# Side-chain swaps in a nanobody against a SPOR domain-containing protein

The target is a SPOR domain-containing protein from Bacillales: MNAYTVMIETTPNKASAKKRFELLKSRHIHSRIATLHLDNQTYYSVQAGPFTQRKEALTQLDAIKKLGIRHAFITRNAQ

The starting nanobody, numbered sequentially along its chain: QVQLVESGGGLVRPGGSLRLSCAASGSSIDFLLMGWYRQAPGKQRELVARIFHGGYIVYADSVKGRFTISRDNAKNAVYLQMNSLKPEDTAVYYCNALDVGPGIITYWGQGTQVTVSS

Co-folded model of the target and the binder:
Amino acid sequence: MNAYTVMIETTPNKASAKKRFELLKSRHIHSRIATLHLDNQTYYSVQAGPFTQRKEALTQLDAIKKLGIRHAFITRNAQ
Amino acid sequence: QVQLVESGGGLVRPGGSLRLSCAASGSSIDFLLMGWYRQAPGKQRELVARIFHGGYIVYADSVKGRFTISRDNAKNAVYLQMNSLKPEDTAVYYCNALDVGPGIITYWGQGTQVTVSS
Repeated sequence: MNAYTVMIETTPNKASAKKRFELLKSRHIHSRIATLHLDNQTYYSVQAGPFTQRKEALTQLDAIKKLGIRHAFITRNAQ
Repeated sequence: QVQLVESGGGLVRPGGSLRLSCAASGSSIDFLLMGWYRQAPGKQRELVARIFHGGYIVYADSVKGRFTISRDNAKNAVYLQMNSLKPEDTAVYYCNALDVGPGIITYWGQGTQVTVSS
């Protein structure tokens, strides 16, 4: 089963990811921070979802973009 | 499936400049973390530069001030401008793309040789 994730921000800076997460929480937008390790680098990815319907993900994406996070996008998750 | 094709490598004297290009296909670079790595003979592959969504950029300390990563989303391409080249910059340079979602999917180009020599 495929699902949709809203990719909000990916950054090597933990504090920036946390600040973004707290902003979203203050606006009642549920998100999470995924910690990703690659090539001795640590990246922090702020994400919303997964959503089972693309329309739900698009609604959330629009809300996030209205907060000024214009580079946010939707990706499909493979099961 | 993402494919990456590098170009622009060559032989250049110390102090010279080269511009590397990476043409991406199979996905828009809007959705990817694009970067450049290099591997010199006998050395491990190392990150040279990465450009994040929103435009944040990381450089290796050894190239700061001399190299500039950029992207052109309309052409679906990423560039590495290399100025003030030194013999220690000699390496195969690889375009790299990360598709970050629930995990990470990594894509590599075939590489382009840069040789800095007198």

All structures and outcomes here are computed predictions, not measurements.

## R50M + G101N

The first candidate, R50M + G101N, scores far below the starting design. In that design, Arg50 in CDR2 packs against and hydrogen-bonds to target Tyr43, while the backbone of Gly101 in CDR3 bonds to target Gln47. Methionine cannot reproduce arginine's hydrogen bond, and asparagine is less flexible than glycine. The candidate has no reliable modelled pose, so either swap could be responsible.

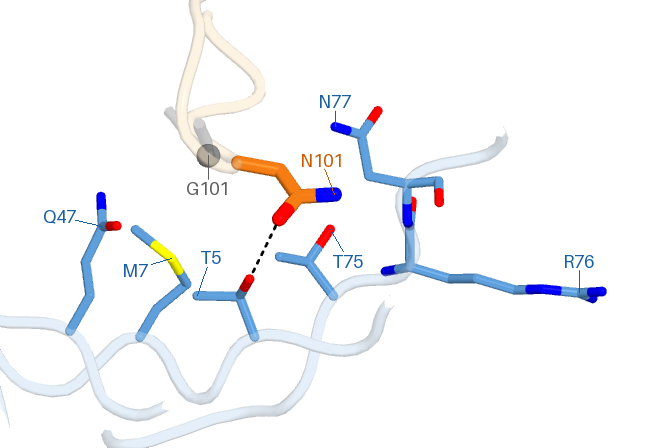
G101N near target Met7, Gln47 and Thr75, with the old side chain in gray, the new one in orange and target residues in blue. Dashes in these pictures mark polar contacts in a single prediction; only those that persist from model to model count as bonds in the text.

## F31L + G54A

With F31L + G54A, predicted binding is essentially unchanged. Leu31 in CDR1 rests on target Phe73 as the phenylalanine did, suggesting that an aromatic ring is optional here. Ala54 in CDR2 settles against target His71, which glycine only grazed. The starting design remains the current lead.

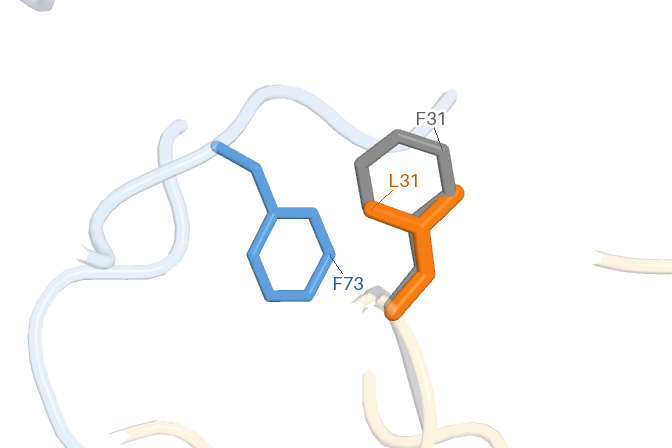
F31L beside target Phe73.

## F31M + F52Y

F31M + F52Y brings a large predicted loss. Met31 still covers target Phe73. In CDR2, however, Phe52 lay across target Thr10, Thr11, Pro12 and Tyr43, and Tyr52 gives up the threonines. Arg50 also loses its hold on target Tyr43. The added hydroxyl may not fit this snug site, although the swaps are not tested separately.

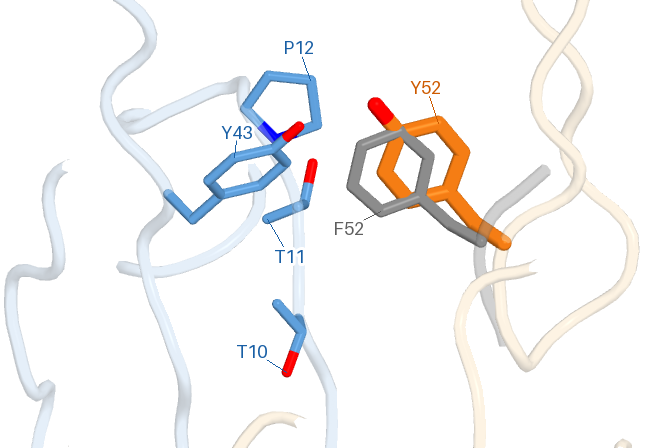
F52Y against target Thr10, Thr11, Pro12 and Tyr43.

## L33M + G54A

The pairing L33M + G54A ranks far worse than the current lead. Met33 in CDR1 keeps leucine's contact with target Thr10, and Ala54 meets target His71. Yet Arg50 parts from target Tyr43 and His53 from target His71, while Val100 picks up target Leu36. Since G54A was tolerated earlier, the longer methionine is the likelier cause.

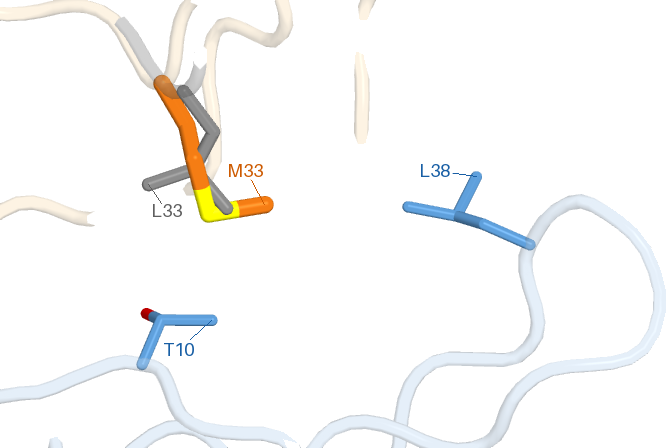
L33M near target Thr10 and Leu38.

## G54S + Y56S

Predicted binding is improved by G54S + Y56S, which becomes the current lead. Ser54 brushes target Glu9 as well as His71, and Ser56 abandons the tyrosine's packing on target Pro12. Elsewhere, Val100 gains target Leu36, and framework Tyr37 loses its hydrogen bond to target Asp39. These contacts do not readily explain the gain, but they suggest that Tyr56 is dispensable.

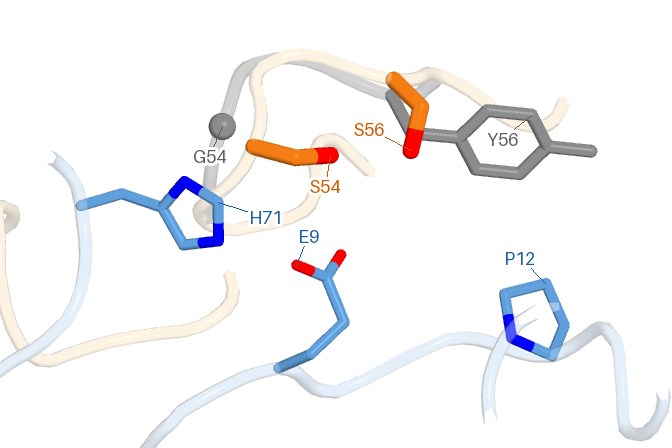
G54S and Y56S near target Glu9, Pro12 and His71.

## D30E + F52L

D30E + F52L scores about level with the current lead and is not kept. Asp30 in CDR1 only skimmed target Phe73, and Glu30 makes no lasting contact. Leu52 holds target Thr11 and Pro12 but lets go of Thr10 and Tyr43. Val100 shifts from target Leu36 to Thr10, perhaps making up for the smaller side chain.

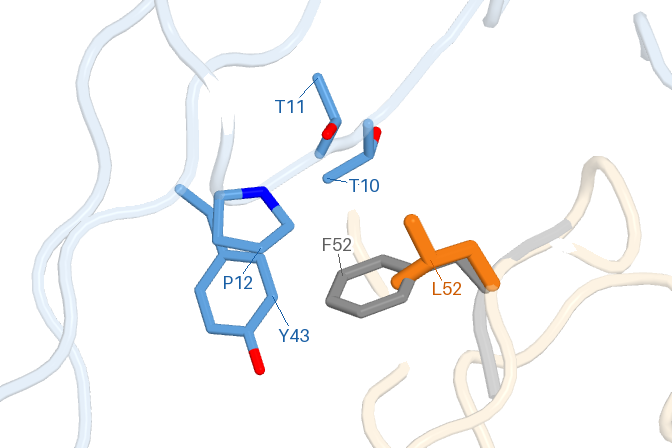
F52L beside target Thr10, Thr11, Pro12 and Tyr43.

## L33I + R50K

A large predicted loss follows L33I + R50K. Leu33 touches target Thr10 and Tyr43 in the current lead, whereas Ile33 reaches only Thr10. Lys50 still lies against target Tyr43, but without arginine's hydrogen bond. Both swaps look conservative, yet each removes a contact with the same tyrosine, so shape probably matters beyond charge or hydrophobicity.

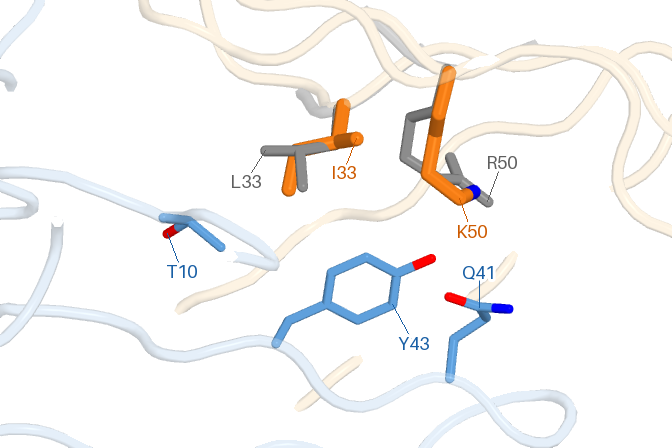
L33I and R50K near target Thr10, Gln41 and Tyr43.

## S54H + I104G

S54H + I104G falls far below the current lead. His54 presses on target His71 more fully than serine did. In CDR3, Gly104 has no side chain to replace isoleucine on target Leu38, although Thr106 now contacts it. Gly101 also loses its bond to target Gln47. Removing a hydrophobic anchor may unsettle the loop, but a cost from His54 cannot be excluded.

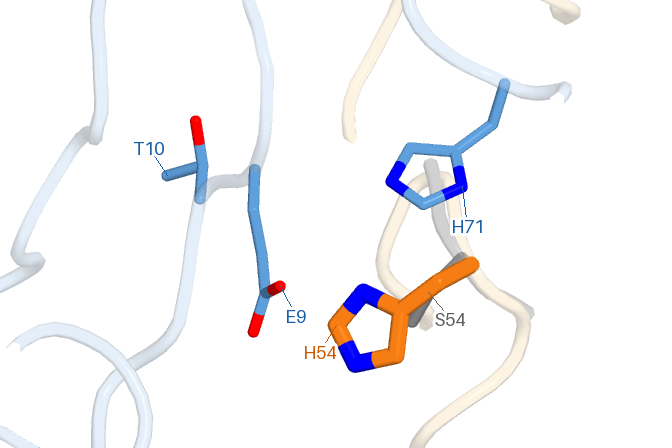
S54H near target Glu9, Thr10 and His71.

## F31R + V58I

F31R + V58I ranks better and takes over as the current lead. Arg31 preserves the packing on target Phe73 and adds a hydrogen bond to the backbone of target Ile74. Arginine suits such a site because its long stem can lie on a ring while its tip donates hydrogen bonds. Ile58 in CDR2 extends valine's light touch on target Pro12 to Gln41 and Tyr43. The new bond is a plausible source of the gain, though both swaps may contribute.

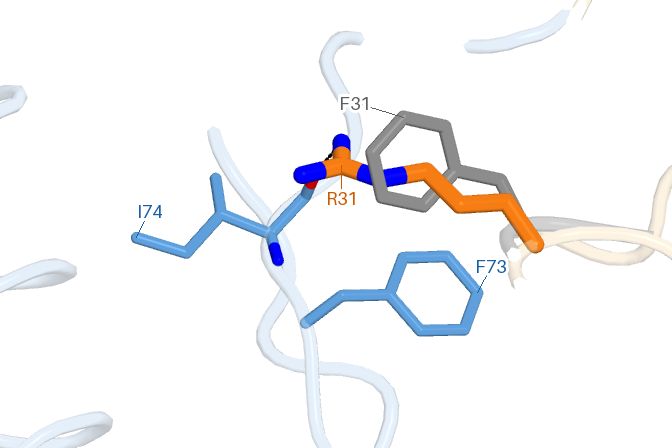
F31R beside target Phe73 and Ile74.

## G101S + I104V

G101S + I104V leaves predicted binding about unchanged, so the current lead stays. Ser101 trades glycine's backbone bond to target Gln47 for packing and a hydrogen bond at target Thr75. Val104 covers target Leu36 and Leu38, as isoleucine did. Meanwhile Leu98 loses target Leu38 and Val100 loses target Met7, so gains and losses may cancel.

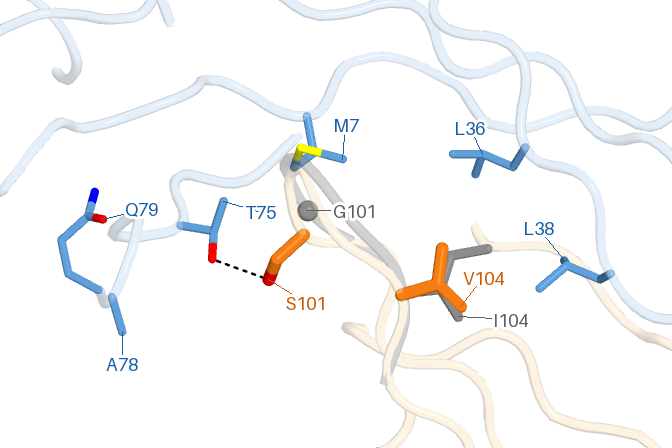
G101S and I104V near target Met7, Leu36, Leu38 and Thr75.

## L33V + G101H

Predicted binding is reduced with L33V + G101H. The shorter Val33 retains target Thr10 but no longer reaches Tyr43. His101 leans on target Thr75 without replacing glycine's hydrogen bond to target Gln47. Either lost contact could account for the drop.

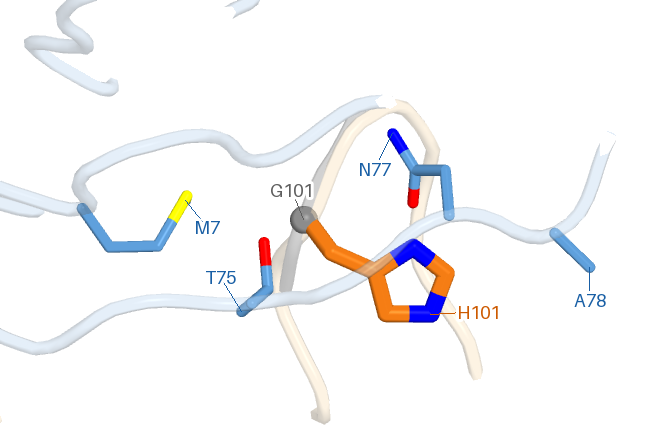
G101H near target Met7, Thr75 and Asn77.

## F52I + S54T

The candidate carrying F52I + S54T ranks far worse. Of the target surface that Phe52 covered, Ile52 keeps only Pro12. Thr54 sits on target His71, as serine does in the current lead. Framework Leu47 loses target Gln41 and Ile104 loses target Leu38, while Tyr37 gains target Asp39. Isoleucine, branching close to the backbone, is probably a poor substitute for a flat ring.

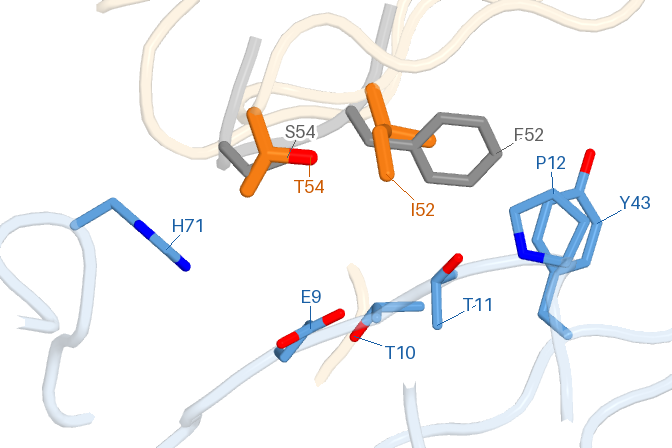
F52I and S54T near target Thr10, Thr11, Pro12, Tyr43 and His71.

## L33R + R50Y

L33R + R50Y scores far below the current lead and yields no dependable pose. Leu33 and Arg50 both contacted target Tyr43. One swap puts a charge where leucine packed, and the other replaces a flexible hydrogen-bond donor with a rigid ring. Disruption around that tyrosine is a reasonable guess, but there are no new contacts to confirm it.

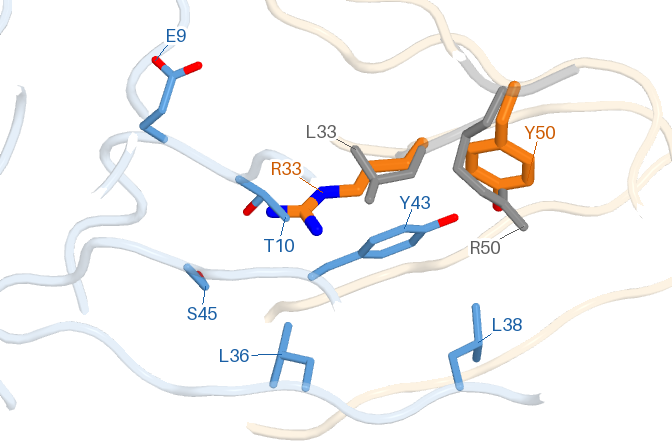
L33R and R50Y, laid onto the earlier design's pose, near target Thr10, Leu38 and Tyr43.

## S54A + G101S

For S54A + G101S, the result is a large predicted loss. Ala54 only grazes target Glu9 and His71, whereas serine rested on His71. Ser101 again exchanges target Gln47 for Thr75. Leu33 loses target Tyr43 and Ile104 loses target Leu38, though Tyr37 gains target Asp39. Both new residues were tolerated in other candidates, so context seems to matter, and the contacts leave the size of the drop unexplained.

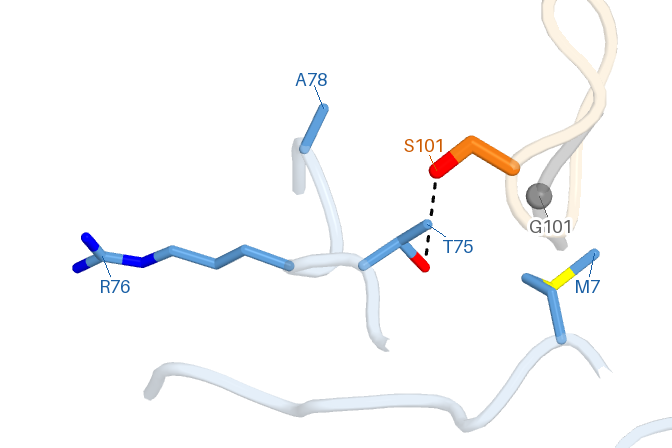
G101S near target Met7 and Thr75.

## F52Q + D99Y

Predicted binding is sharply reduced by F52Q + D99Y, and the complex cannot be modelled with confidence. Glutamine puts a polar amide where Phe52 spanned target Thr10, Thr11, Pro12 and Tyr43. Asp99 in CDR3 had no stable target contact, which makes position 52 the stronger suspect, although Tyr99 could distort its loop.

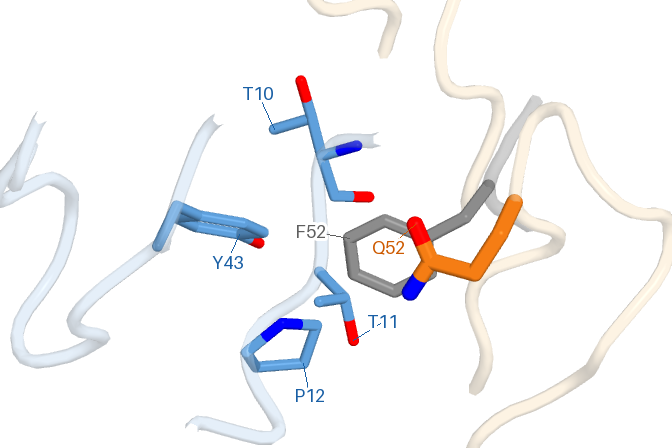
F52Q near target Thr10, Thr11, Pro12 and Tyr43.

## G103Y + I105Y

G103Y + I105Y ranks about the same as the current lead and is set aside. Neither original CDR3 residue engaged the target consistently. Tyr103 now brushes target Asn77 and Gln79, and Tyr105 brushes Gln79. Large rings appear to add little when they only skim the edge of the interface.

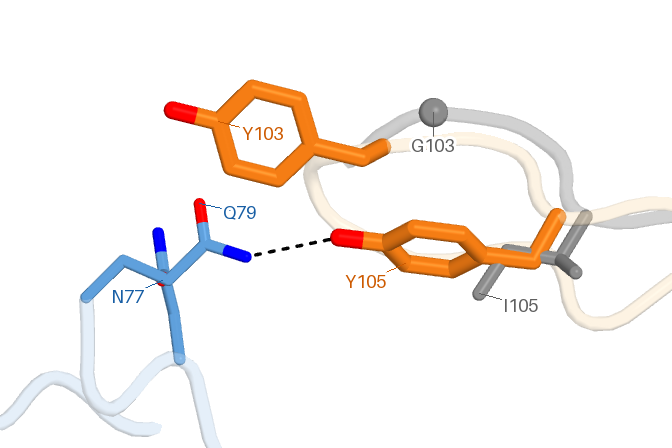
G103Y and I105Y near target Asn77 and Gln79.

## G101S + P102G

G101S + P102G delivers a predicted gain and becomes the current lead. In place of glycine's bond to target Gln47, Ser101 packs against target Met7 and Thr75 and forms a backbone hydrogen bond to target Asn77. Gly102 keeps only a trace of proline's contact with that asparagine, and Val100 releases target Met7. Earlier candidates with Ser101 beside Pro102 brought no gain, so a flexible neighbour may let the serine seat differently.

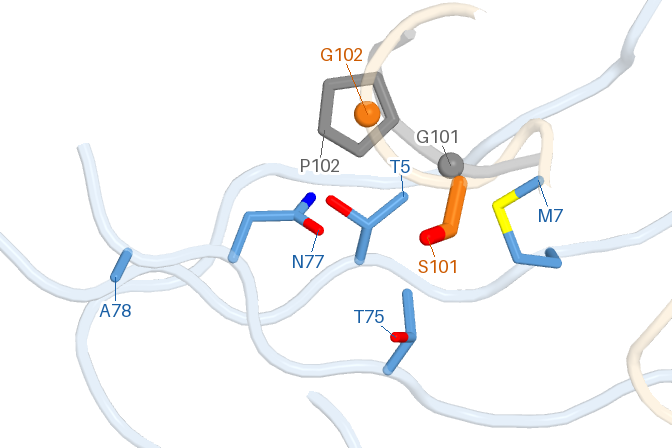
G101S and P102G near target Met7, Thr75 and Asn77.

## F52L + L98I

F52L + L98I scores below the current lead. Leu52 retains only target Thr11 from phenylalanine's footprint, and Ile98 in CDR3 keeps target Leu38 but loses Tyr43. Leu33 also leaves target Thr10 and His53 leaves target His71, while Ile58 gains target Pro12. Because F52L was tolerated earlier, the loss may come from L98I or from both residues withdrawing from target Tyr43.

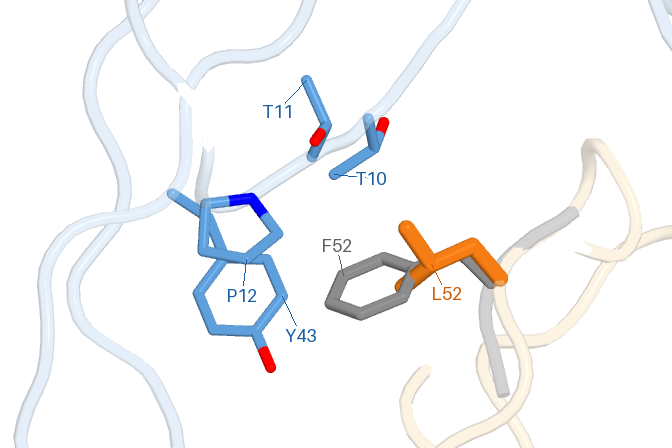
F52L near target Thr10, Thr11, Pro12 and Tyr43.

## The best design

The best design carries F31R + G54S + Y56S + V58I + G101S + P102G. It ranks far better than the start, and its interface is predicted with confidence.

Its sequence: QVQLVESGGGLVRPGGSLRLSCAASGSSIDRLLMGWYRQAPGKQRELVARIFHSGSIIYADSVKGRFTISRDNAKNAVYLQMNSLKPEDTAVYYCNALDVSGGIITYWGQGTQVTVSS

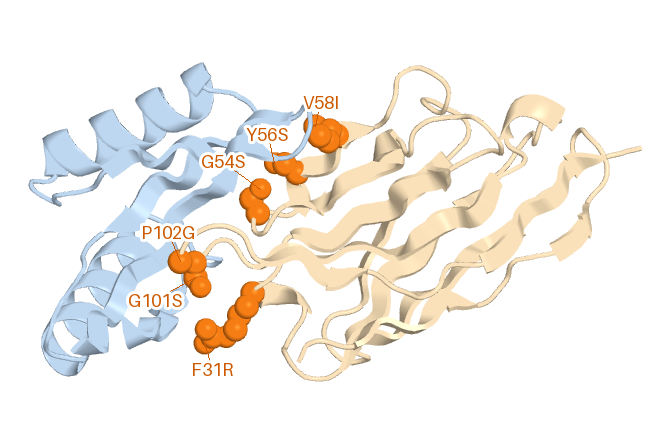
The whole final complex, with the target in pale blue, the binder in pale orange and side chains that differ from the start as orange spheres.

## What this target wants from a binder

The predictions favor a close-fitting cluster around target Tyr43: binder Arg50 to pack and hydrogen-bond, Leu33 and Leu98 alongside, and Phe52 reaching across to target Thr10, Thr11 and Pro12. Every candidate that alters position 33 or 50 ranks worse, though always with a second swap present. At 52, leucine is tolerated in one setting, while candidates with tyrosine, isoleucine or glutamine fall far behind.

Around target Phe73 and His71, the favored binder residues are Arg31, which also bonds to the target's Ile74 backbone, His53 and a small Ser54. In CDR3, the predictions favor hydrophobic side chains at 98, 100 and 104 over target Leu36 and Leu38, with Ser101 followed by a flexible Gly102 near target Met7, Thr75 and Asn77.

They argue against disturbing the cluster on target Tyr43, even conservatively, or stripping the side chain from binder position 104, and they show no benefit from added bulk at 103 and 105.